Redesigning a minibinder against phosphopantetheine adenylyltransferase

The target is phosphopantetheine adenylyltransferase: MRTAIFAGSFDPIHNGHLDIIERASKMYDEFTVAVTVNFSKKSLLTPEERIALIGELTKDMPNVKVVRIDGLRADYVNEHEFTADVRSLRNTADFNYEMPIAQGSAYLYNKTETVFLFTDPKWSFLSSTMIKEVASLGGDISEWVPANVLDTVRQKYEK

The starting minibinder is: MEEAKKELEKVAEKYGIELAPALYDAGEGYKPAMALLVVVKKAEKASGDFVDELGEVARKYNAAVFVVVLPSDLSEEEAEEIFEELEKSLR

Here is the predicted structure of the unmutated complex.
């Protein structure tokens, strides 16, 4: 059985993330989307909101499950012995940032290999930070996120 | 190191992947002792079985393997440009 984890804040999840989930989940028998919680960082969505949105988006993907991680990612990864730790890249600049993190993870992981996937070029400009910034200024994000995410994000900024 | 490369090439051949490993010293006394970058041009070839077999070789030689799956629908020239940029990042 080959399993993978794809971890991130997903605050919010966007079409670039969903592209990775759809493509990578087909490469493994089970695919875990892990919402990481950083208590020192302000988030737009609660962890529960993020999990619920991702769960709705993946309900037709029977090998995908959504979990929450509060602690060290490596501890969770080692406990479950994932085949792969999937990480997304939008461009080669992301690799410069991600590679040192992956190297540190390799010291911590017992059996897990890091797999980088480039997002589809049409989504390579997306980040959760950019989406939040545009939405906060009244910009149209409707083509960048799934509809359920769009509604939730708009509600956060309408008040 | 030469033995690790031969085993990685065998795994790559089994899965039809052209292997272009990049090796660097990960540091004295730390695991992994070296790192290998494997660039895959087509996502369907980077299966969980391929990743697991690479990991087995890596652990045998006290190395880490990092698999990079390139964007879909790239030309050969575009793929080579990305590979060169990734390689520069390791130097």
């Amino acid at each position: 059985m080959r399993t993978a984890i794809f971890a991130g804040s997903f605050d919010p999840i966007h079409n670039g993330h969903l592209d990775i989930i759809e493509r990578a989940s087909k490469m493994y028998d089970e695919f875990t989307v892990a919402v990481t919680v950083n208590f020192s960082k302000k988030s737009l969505l609660t962890p529960e909101e993020r999990i619920a949105l991702i769960g709705e988006l993946t309900k037709d993907m029977p090998n995908v499950k959504v979990v929450r991680i509060d602690g060290l990612r490596a501890d969770y990864v080692n406990e479950h012995e994932f085949t792969a730790d999937v990480r997304s890249l939008r461009n080669t600049a992301d690799f410069n940032y991600e590679m040192p993190i992956a190297q540190g993870s390799a010291y911590l992981y017992n059996k897990t290999e890091t797999v980088f996937l480039f997002t589809d070029p049409k989504w390579s400009f997306l980040s959760s930070t950019m989406i939040k910034e545009v939405a906060s200024l009244g910009g149209d994000i409707s083509e960048w996120v799934p509809a359920n995410v769009l509604d939730t994000v708009r509600q956060k900024y309408e008040k | 190191m030469e033995e690790a490369k031969k085993e990685l090439e065998k795994v790559a051949e089994k899965y039809g992947i052209e292997l272009a490993p990049a090796l660097y010293d990960a540091g004295e006394g730390y695991k992994p002792a070296m790192a290998l970058l494997v660039v895959v041009k087509k996502a369907e070839k980077a299966s969980g079985d391929f990743v697991d077999e690479l990991g087995e070789v890596a652990r045998k030689y006290n190395a880490a393997v990092f698999v990079v799956v390139l964007p879909s629908d790239l030309s050969e020239e575009e793929a080579e440009e990305i590979f060169e940029e990734l390689e520069k990042s390791l130097r």

All structures here, and all gains or losses in binding, are computed rather than measured.

The first mutant is D49E/G55F/V65L/F66Y. Binder Asp49 makes a salt bridge with target Arg2, Gly55 and Val65 graze target Glu113, and Phe66 lies against target Met99, Gln103, Phe116 and their neighbours. Predicted binding is stronger, and this becomes the baseline. Tyr66 hydrogen-bonds to target Gln103 and reaches target Phe95, while Phe55 rests on target Glu113. Glu49 still touches target Arg2 without the salt bridge, and Leu65 makes no lasting contact. The new packing and hydrogen bond plausibly help, though no swap is isolated.

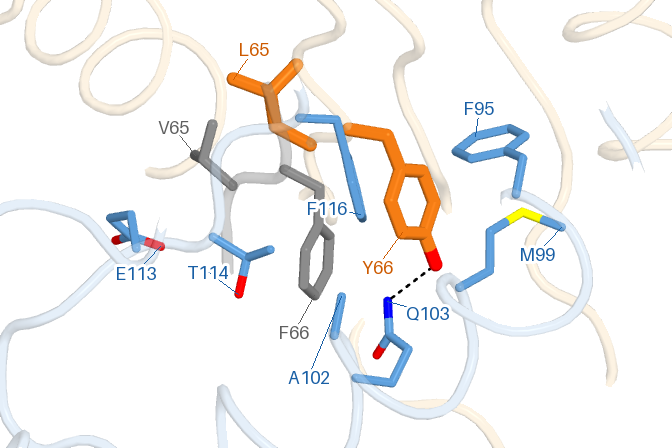
F66Y and V65L, with old side chains in gray, new ones in orange, and target residues including Phe95, Met99 and Gln103 in blue. Throughout, dashed lines are the polar contacts of just the one model drawn; the text follows the consensus of the predictions, so the two can differ.

Next comes A64S/P71Y/L86F. Binder Ala64 brushes target Gln103, the loop residue Pro71 sits against target Arg23 and Phe118, and Leu86, in helix 3, meets target Phe95. The swaps are predicted to destabilize the complex greatly. Tyr71 trades target Phe118 for Asp120 and Pro121, and the backbone of binder Val69 loses a hydrogen bond to target Arg23. Phe86 touches more of the target, so added contact apparently does not ensure a better fit.

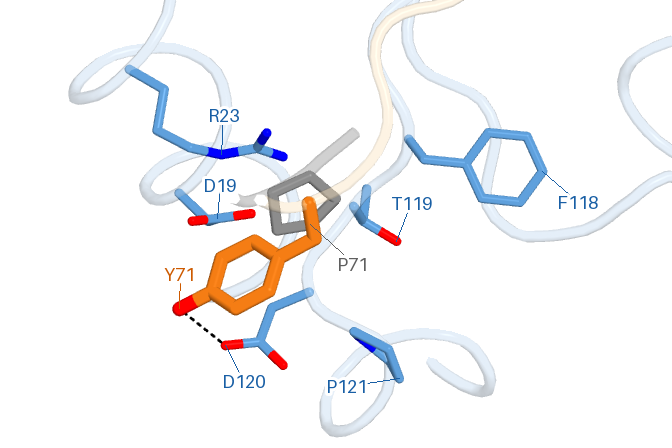
P71Y beside target Arg23, Phe118, Asp120 and Pro121.

In V51Y/F55R/L86M, the binder replaces Val51, which lightly touches target Met27, Tyr28 and Val115, along with Phe55 on target Glu113 and Leu86 on target Phe95. Predicted binding is much weaker. Arg55 forms a salt bridge with target Glu113 but also approaches the like-charged target Arg2, and Tyr51 presses on target Met27. Binder helix 2 loses its packing against target Arg2 and its backbone hydrogen bond to target Met27, suggesting that repulsion or bulk displaces it.

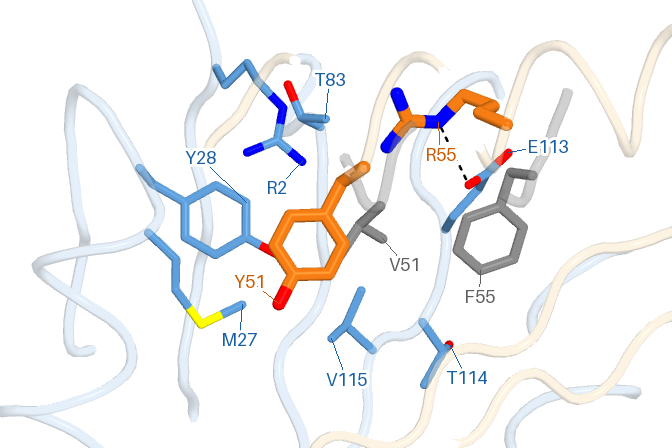
F55R and V51Y with target Arg2, Met27, Glu113 and Val115.

E49D/F50Y/F55I/Y66F alters binder Glu49 on target Arg2, Phe55 on target Glu113, Tyr66 bonded to target Gln103, and Phe50, which has no regular partner. The result is far weaker predicted binding. Asp49 regains its salt bridge and Ile55 still meets target Glu113, but Phe66 lacks the hydroxyl for the hydrogen bond, and binder Asp52 stops packing against target Arg2. Either loss, or the smaller side chain at 55, could contribute.

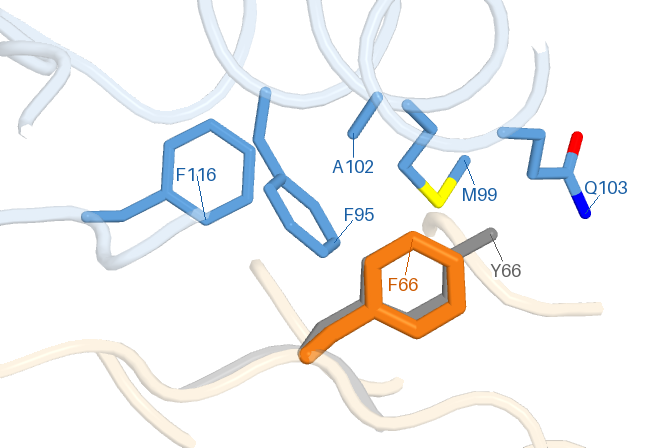
Y66F among target Phe95, Met99, Gln103 and Phe116.

R59I/D73G/E85T removes charges from the binder: Arg59 pairs with target Glu113, Asp73 lies near target Asp120, and Glu85 leans on target Thr92. This mutant is predicted to destabilize the complex. Thr85 keeps its contact and Gly73 ends a like-charge encounter, but Ile59 only skims target Glu113. The lost salt bridge is a likely cost.

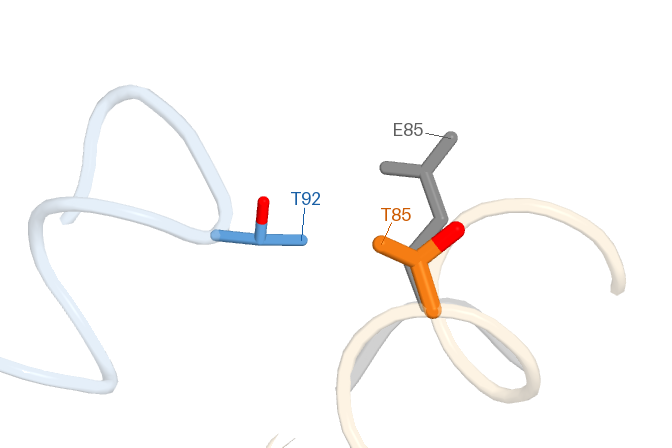
E85T next to target Thr92.

With A46V/V51M/V68L/S89W, the swaps span the interface. Binder Ala46 and Val51 graze target Met27, Val68 nestles among target Leu89, Phe116 and Phe118, and Ser89 touches target Phe95 and hydrogen-bonds to target Asn96. Predicted binding is far weaker, and the binder cannot be placed reliably. Every replacement is larger, so crowding is possible, but there are no contacts to check this against.

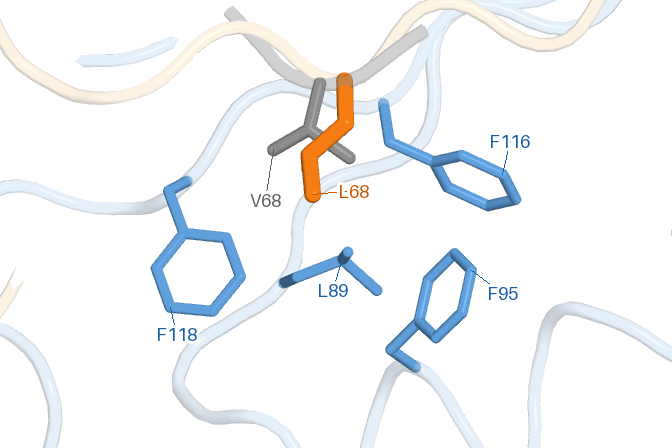
V68L with target Leu89, Phe95, Phe116 and Phe118.

G48L/Y66M/V69T involves binder Gly48, whose backbone bonds to that of target Met27, Tyr66 at target Gln103, and Val69, which pairs its backbone with target Phe116 and Phe118 while resting on target Leu117. The combination is predicted to destabilize the complex severely, leaving no trustworthy arrangement. Leucine may not fit where glycine allows a close approach, and threonine may bring a hydroxyl into a greasy site.

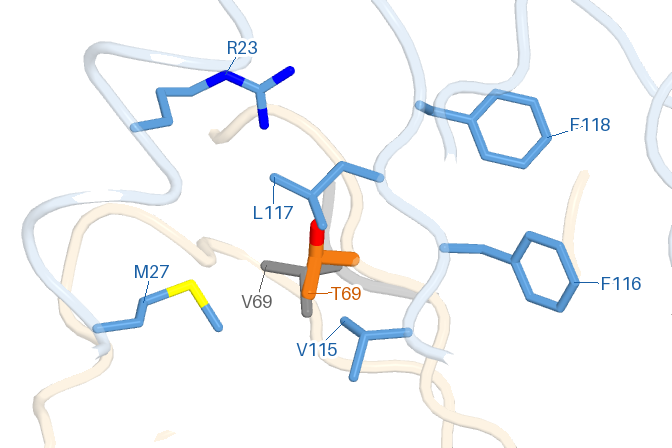
V69T alongside target Arg23, Phe116, Leu117 and Phe118.

In P21I/S47T/D73K, binder Pro21 has no steady partner, Ser47 brushes target Met27, and Asp73 sits close to the similarly negative target Asp120. Predicted binding comes out stronger, and all three swaps join the baseline. Ile21 and Thr47 gain no contacts, and Lys73 touches target Asp120 only lightly. Relief of repulsion is a reasonable reading, since no salt bridge appears.

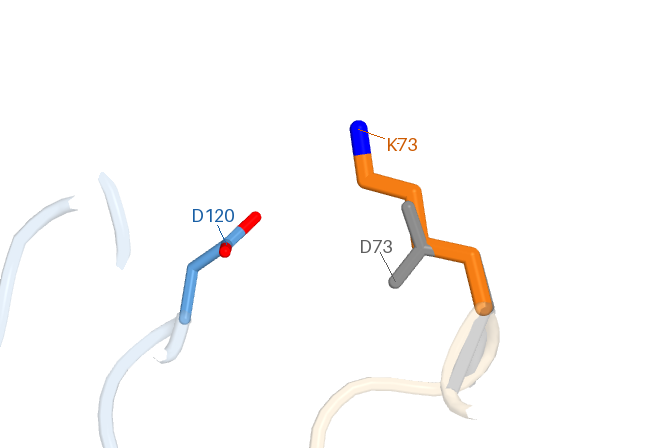
D73K near target Asp120.

A20S/A35G/D52S changes binder Ala20 and Ala35, strand residues without lasting target contacts, and Asp52, which forms a salt bridge with target Arg2. These swaps are predicted to stabilize the complex and are carried forward. Ser52 holds target Arg2 by a hydrogen bond, and binder Leu90 comes onto target Phe95 as binder Leu37 leaves it. The contacts do not clearly explain the gain.

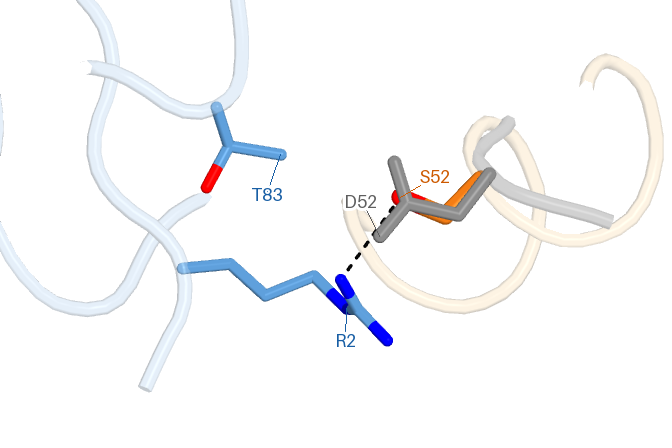
D52S with target Arg2 and Thr83.

Y30L/F55A/P71L/E85Y replaces binder Tyr30 on target Gln103, Phe55 on target Glu113, Pro71 on target Arg23 and Phe118, and Glu85, now just grazing target Thr92. Predicted binding is much weaker, with no dependable model of the complex. Losing the ring at 55 or the proline's hold on the loop's shape might be responsible.

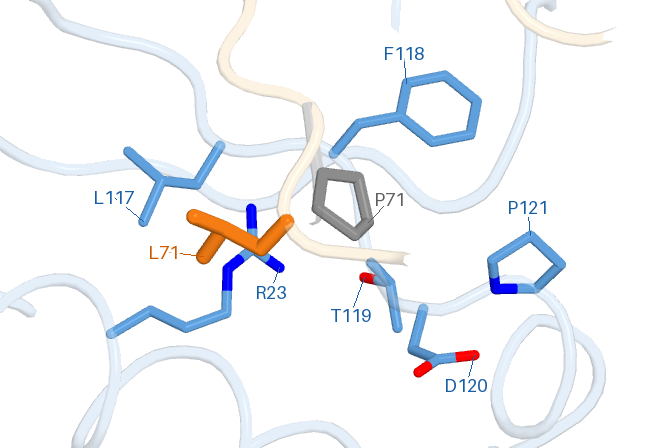
P71L laid onto the baseline's pose, near target Arg23, Phe118 and Asp120.

For K31L/V51Y/V69W, the starting points are binder Lys31, with no regular target contact, Val51 against target Val115, and Val69 on target Leu117 within the strand pairing. A large destabilization of the complex is predicted, and the binder's position becomes uncertain. Both valines probably occupy spaces too tight for aromatic rings.

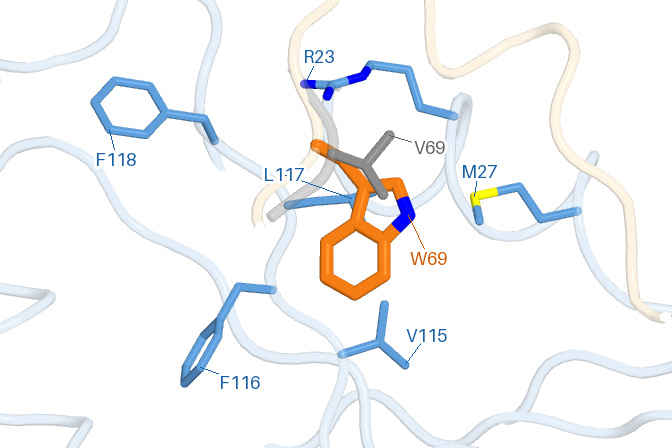
V69W superimposed on the baseline's pose, with target Arg23, Met27 and Leu117.

Y30R/F55I/Y66F/L74F acts on binder Tyr30 and Tyr66, both at target Gln103, Phe55 on target Glu113, and Leu74 on target Pro121. Here predicted binding is weaker. Ile55 and Phe74 keep their partners, but Arg30 merely brushes target Tyr107, and the hydrogen bonds to target Gln103 and Arg23 disappear. A new salt bridge from binder Lys73 to target Asp120 evidently does not compensate. F55I and Y66F again arrive together, so their effects cannot be separated.

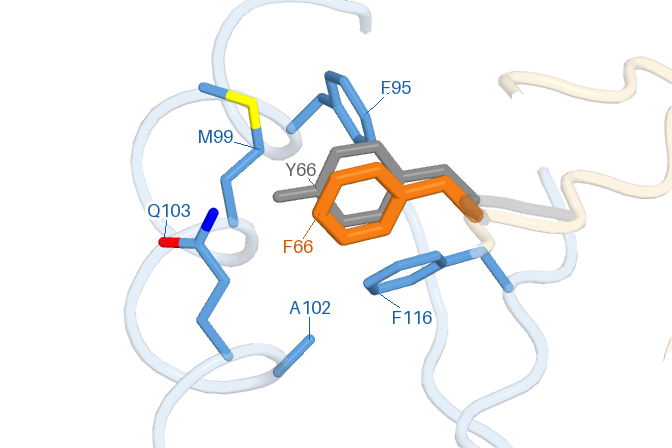
Y66F facing target Phe95, Met99, Gln103 and Phe116.

P71D/L86Y/L90V exchanges binder Pro71, against target Arg23 and Phe118, and Leu86 and Leu90, both against target Phe95. The mutant is predicted to destabilize the complex markedly, and no credible placement emerges. A charge in the loop and reshaped side chains on helix 3 could each spoil the packing around these target rings.

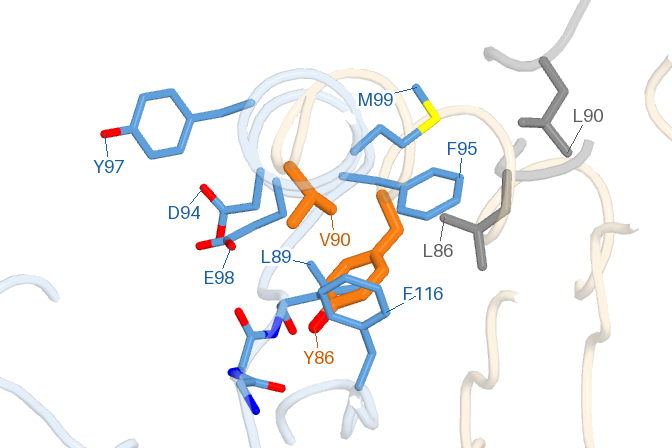
L86Y and L90V overlaid on the baseline's pose, around target Leu89, Phe95 and Met99.

In Y66W/V67Y/E85H, binder Tyr66 starts out bonded to target Gln103, Val67 pairs its backbone with target Phe116, and Glu85 skims target Thr92. Predicted binding turns out far weaker. Trp66 spreads onto target Ala102 without the hydrogen bond, Tyr67 reaches target Val115, and His85 rests on target Thr92. Meanwhile binder Glu49, Val51 and Val68 lose their packing against target Arg2, Val115 and Leu89 respectively, as though the larger rings shift the binder in its seat.

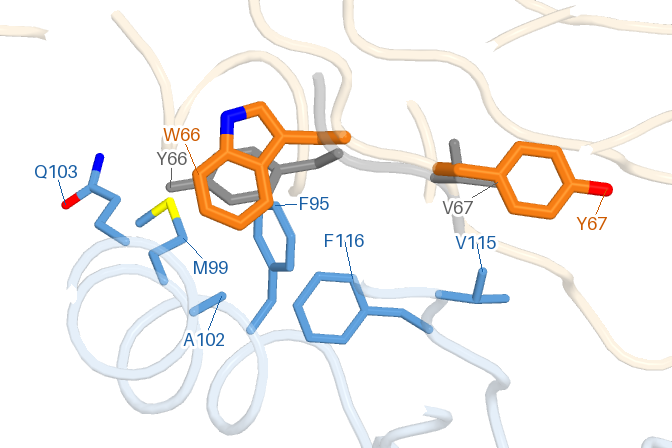
Y66W and V67Y with target Met99, Gln103, Val115 and Phe116.

K31V/E49Q/Y66L changes the binder's unengaged Lys31, its Glu49, which touches target Arg2 near the like-charged target Asp29, and its Tyr66, bonded to target Gln103. Predicted binding is essentially unchanged, and the baseline stays. Leu66 keeps target Phe95 and Met99 but gives up the hydrogen bond, while Gln49 hydrogen-bonds to target Arg2 and the Val31 backbone to target Tyr107. These gains may offset a loss at 66, but the tyrosine is evidently not indispensable.

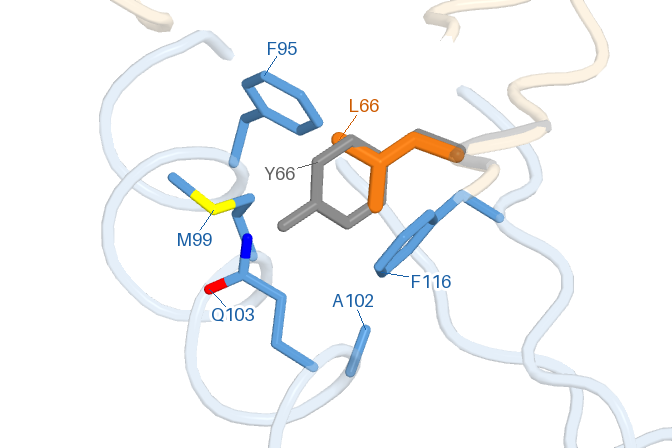
Y66L amid target Phe95, Met99, Gln103 and Phe116.

The best design carries A20S/P21I/A35G/S47T/D49E/D52S/G55F/V65L/F66Y/D73K, with a confidently modelled interface and far stronger predicted binding than the start: MEEAKKELEKVAEKYGIELSIALYDAGEGYKPAMGLLVVVKKAEKATGEFVSELFEVARKYNAALYVVVLPSKLSEEEAEEIFEELEKSLR

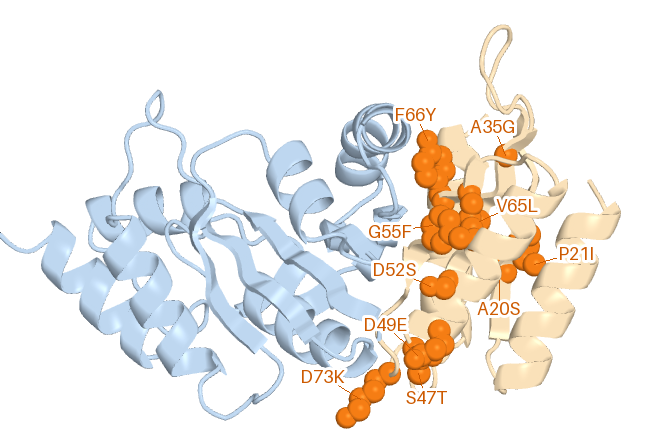
The whole final complex, with the target in pale blue, the binder in pale orange, and side chains that differ from the start as orange spheres.

The predictions favor a binder whose strand 3 pairs with the target backbone at Phe116 and Phe118, using compact valines at binder positions 67 to 69. Beside them, binder position 66 suits a hydrophobic side chain against target Phe95 and Met99: tyrosine adds a hydrogen bond to target Gln103, and leucine is tolerated in the combination tried. Binder Pro71 and Ile82 cover target Phe118, while binder Leu86, Ser89 and Leu90 gather around target Phe95.

On binder helix 2, the favored pattern is Gly48 against target Met27, a small Val51 on target Val115, polar residues at 49 and 52 for target Arg2, and Phe55 and Arg59 at target Glu113. The predictions argue against a negative charge near target Asp120, a positive one near target Arg2, extra bulk at binder positions 51 and 67 to 69, and replacing binder Pro71 or Leu86. Because every mutant combines several swaps, these preferences remain inferences from the pattern as a whole.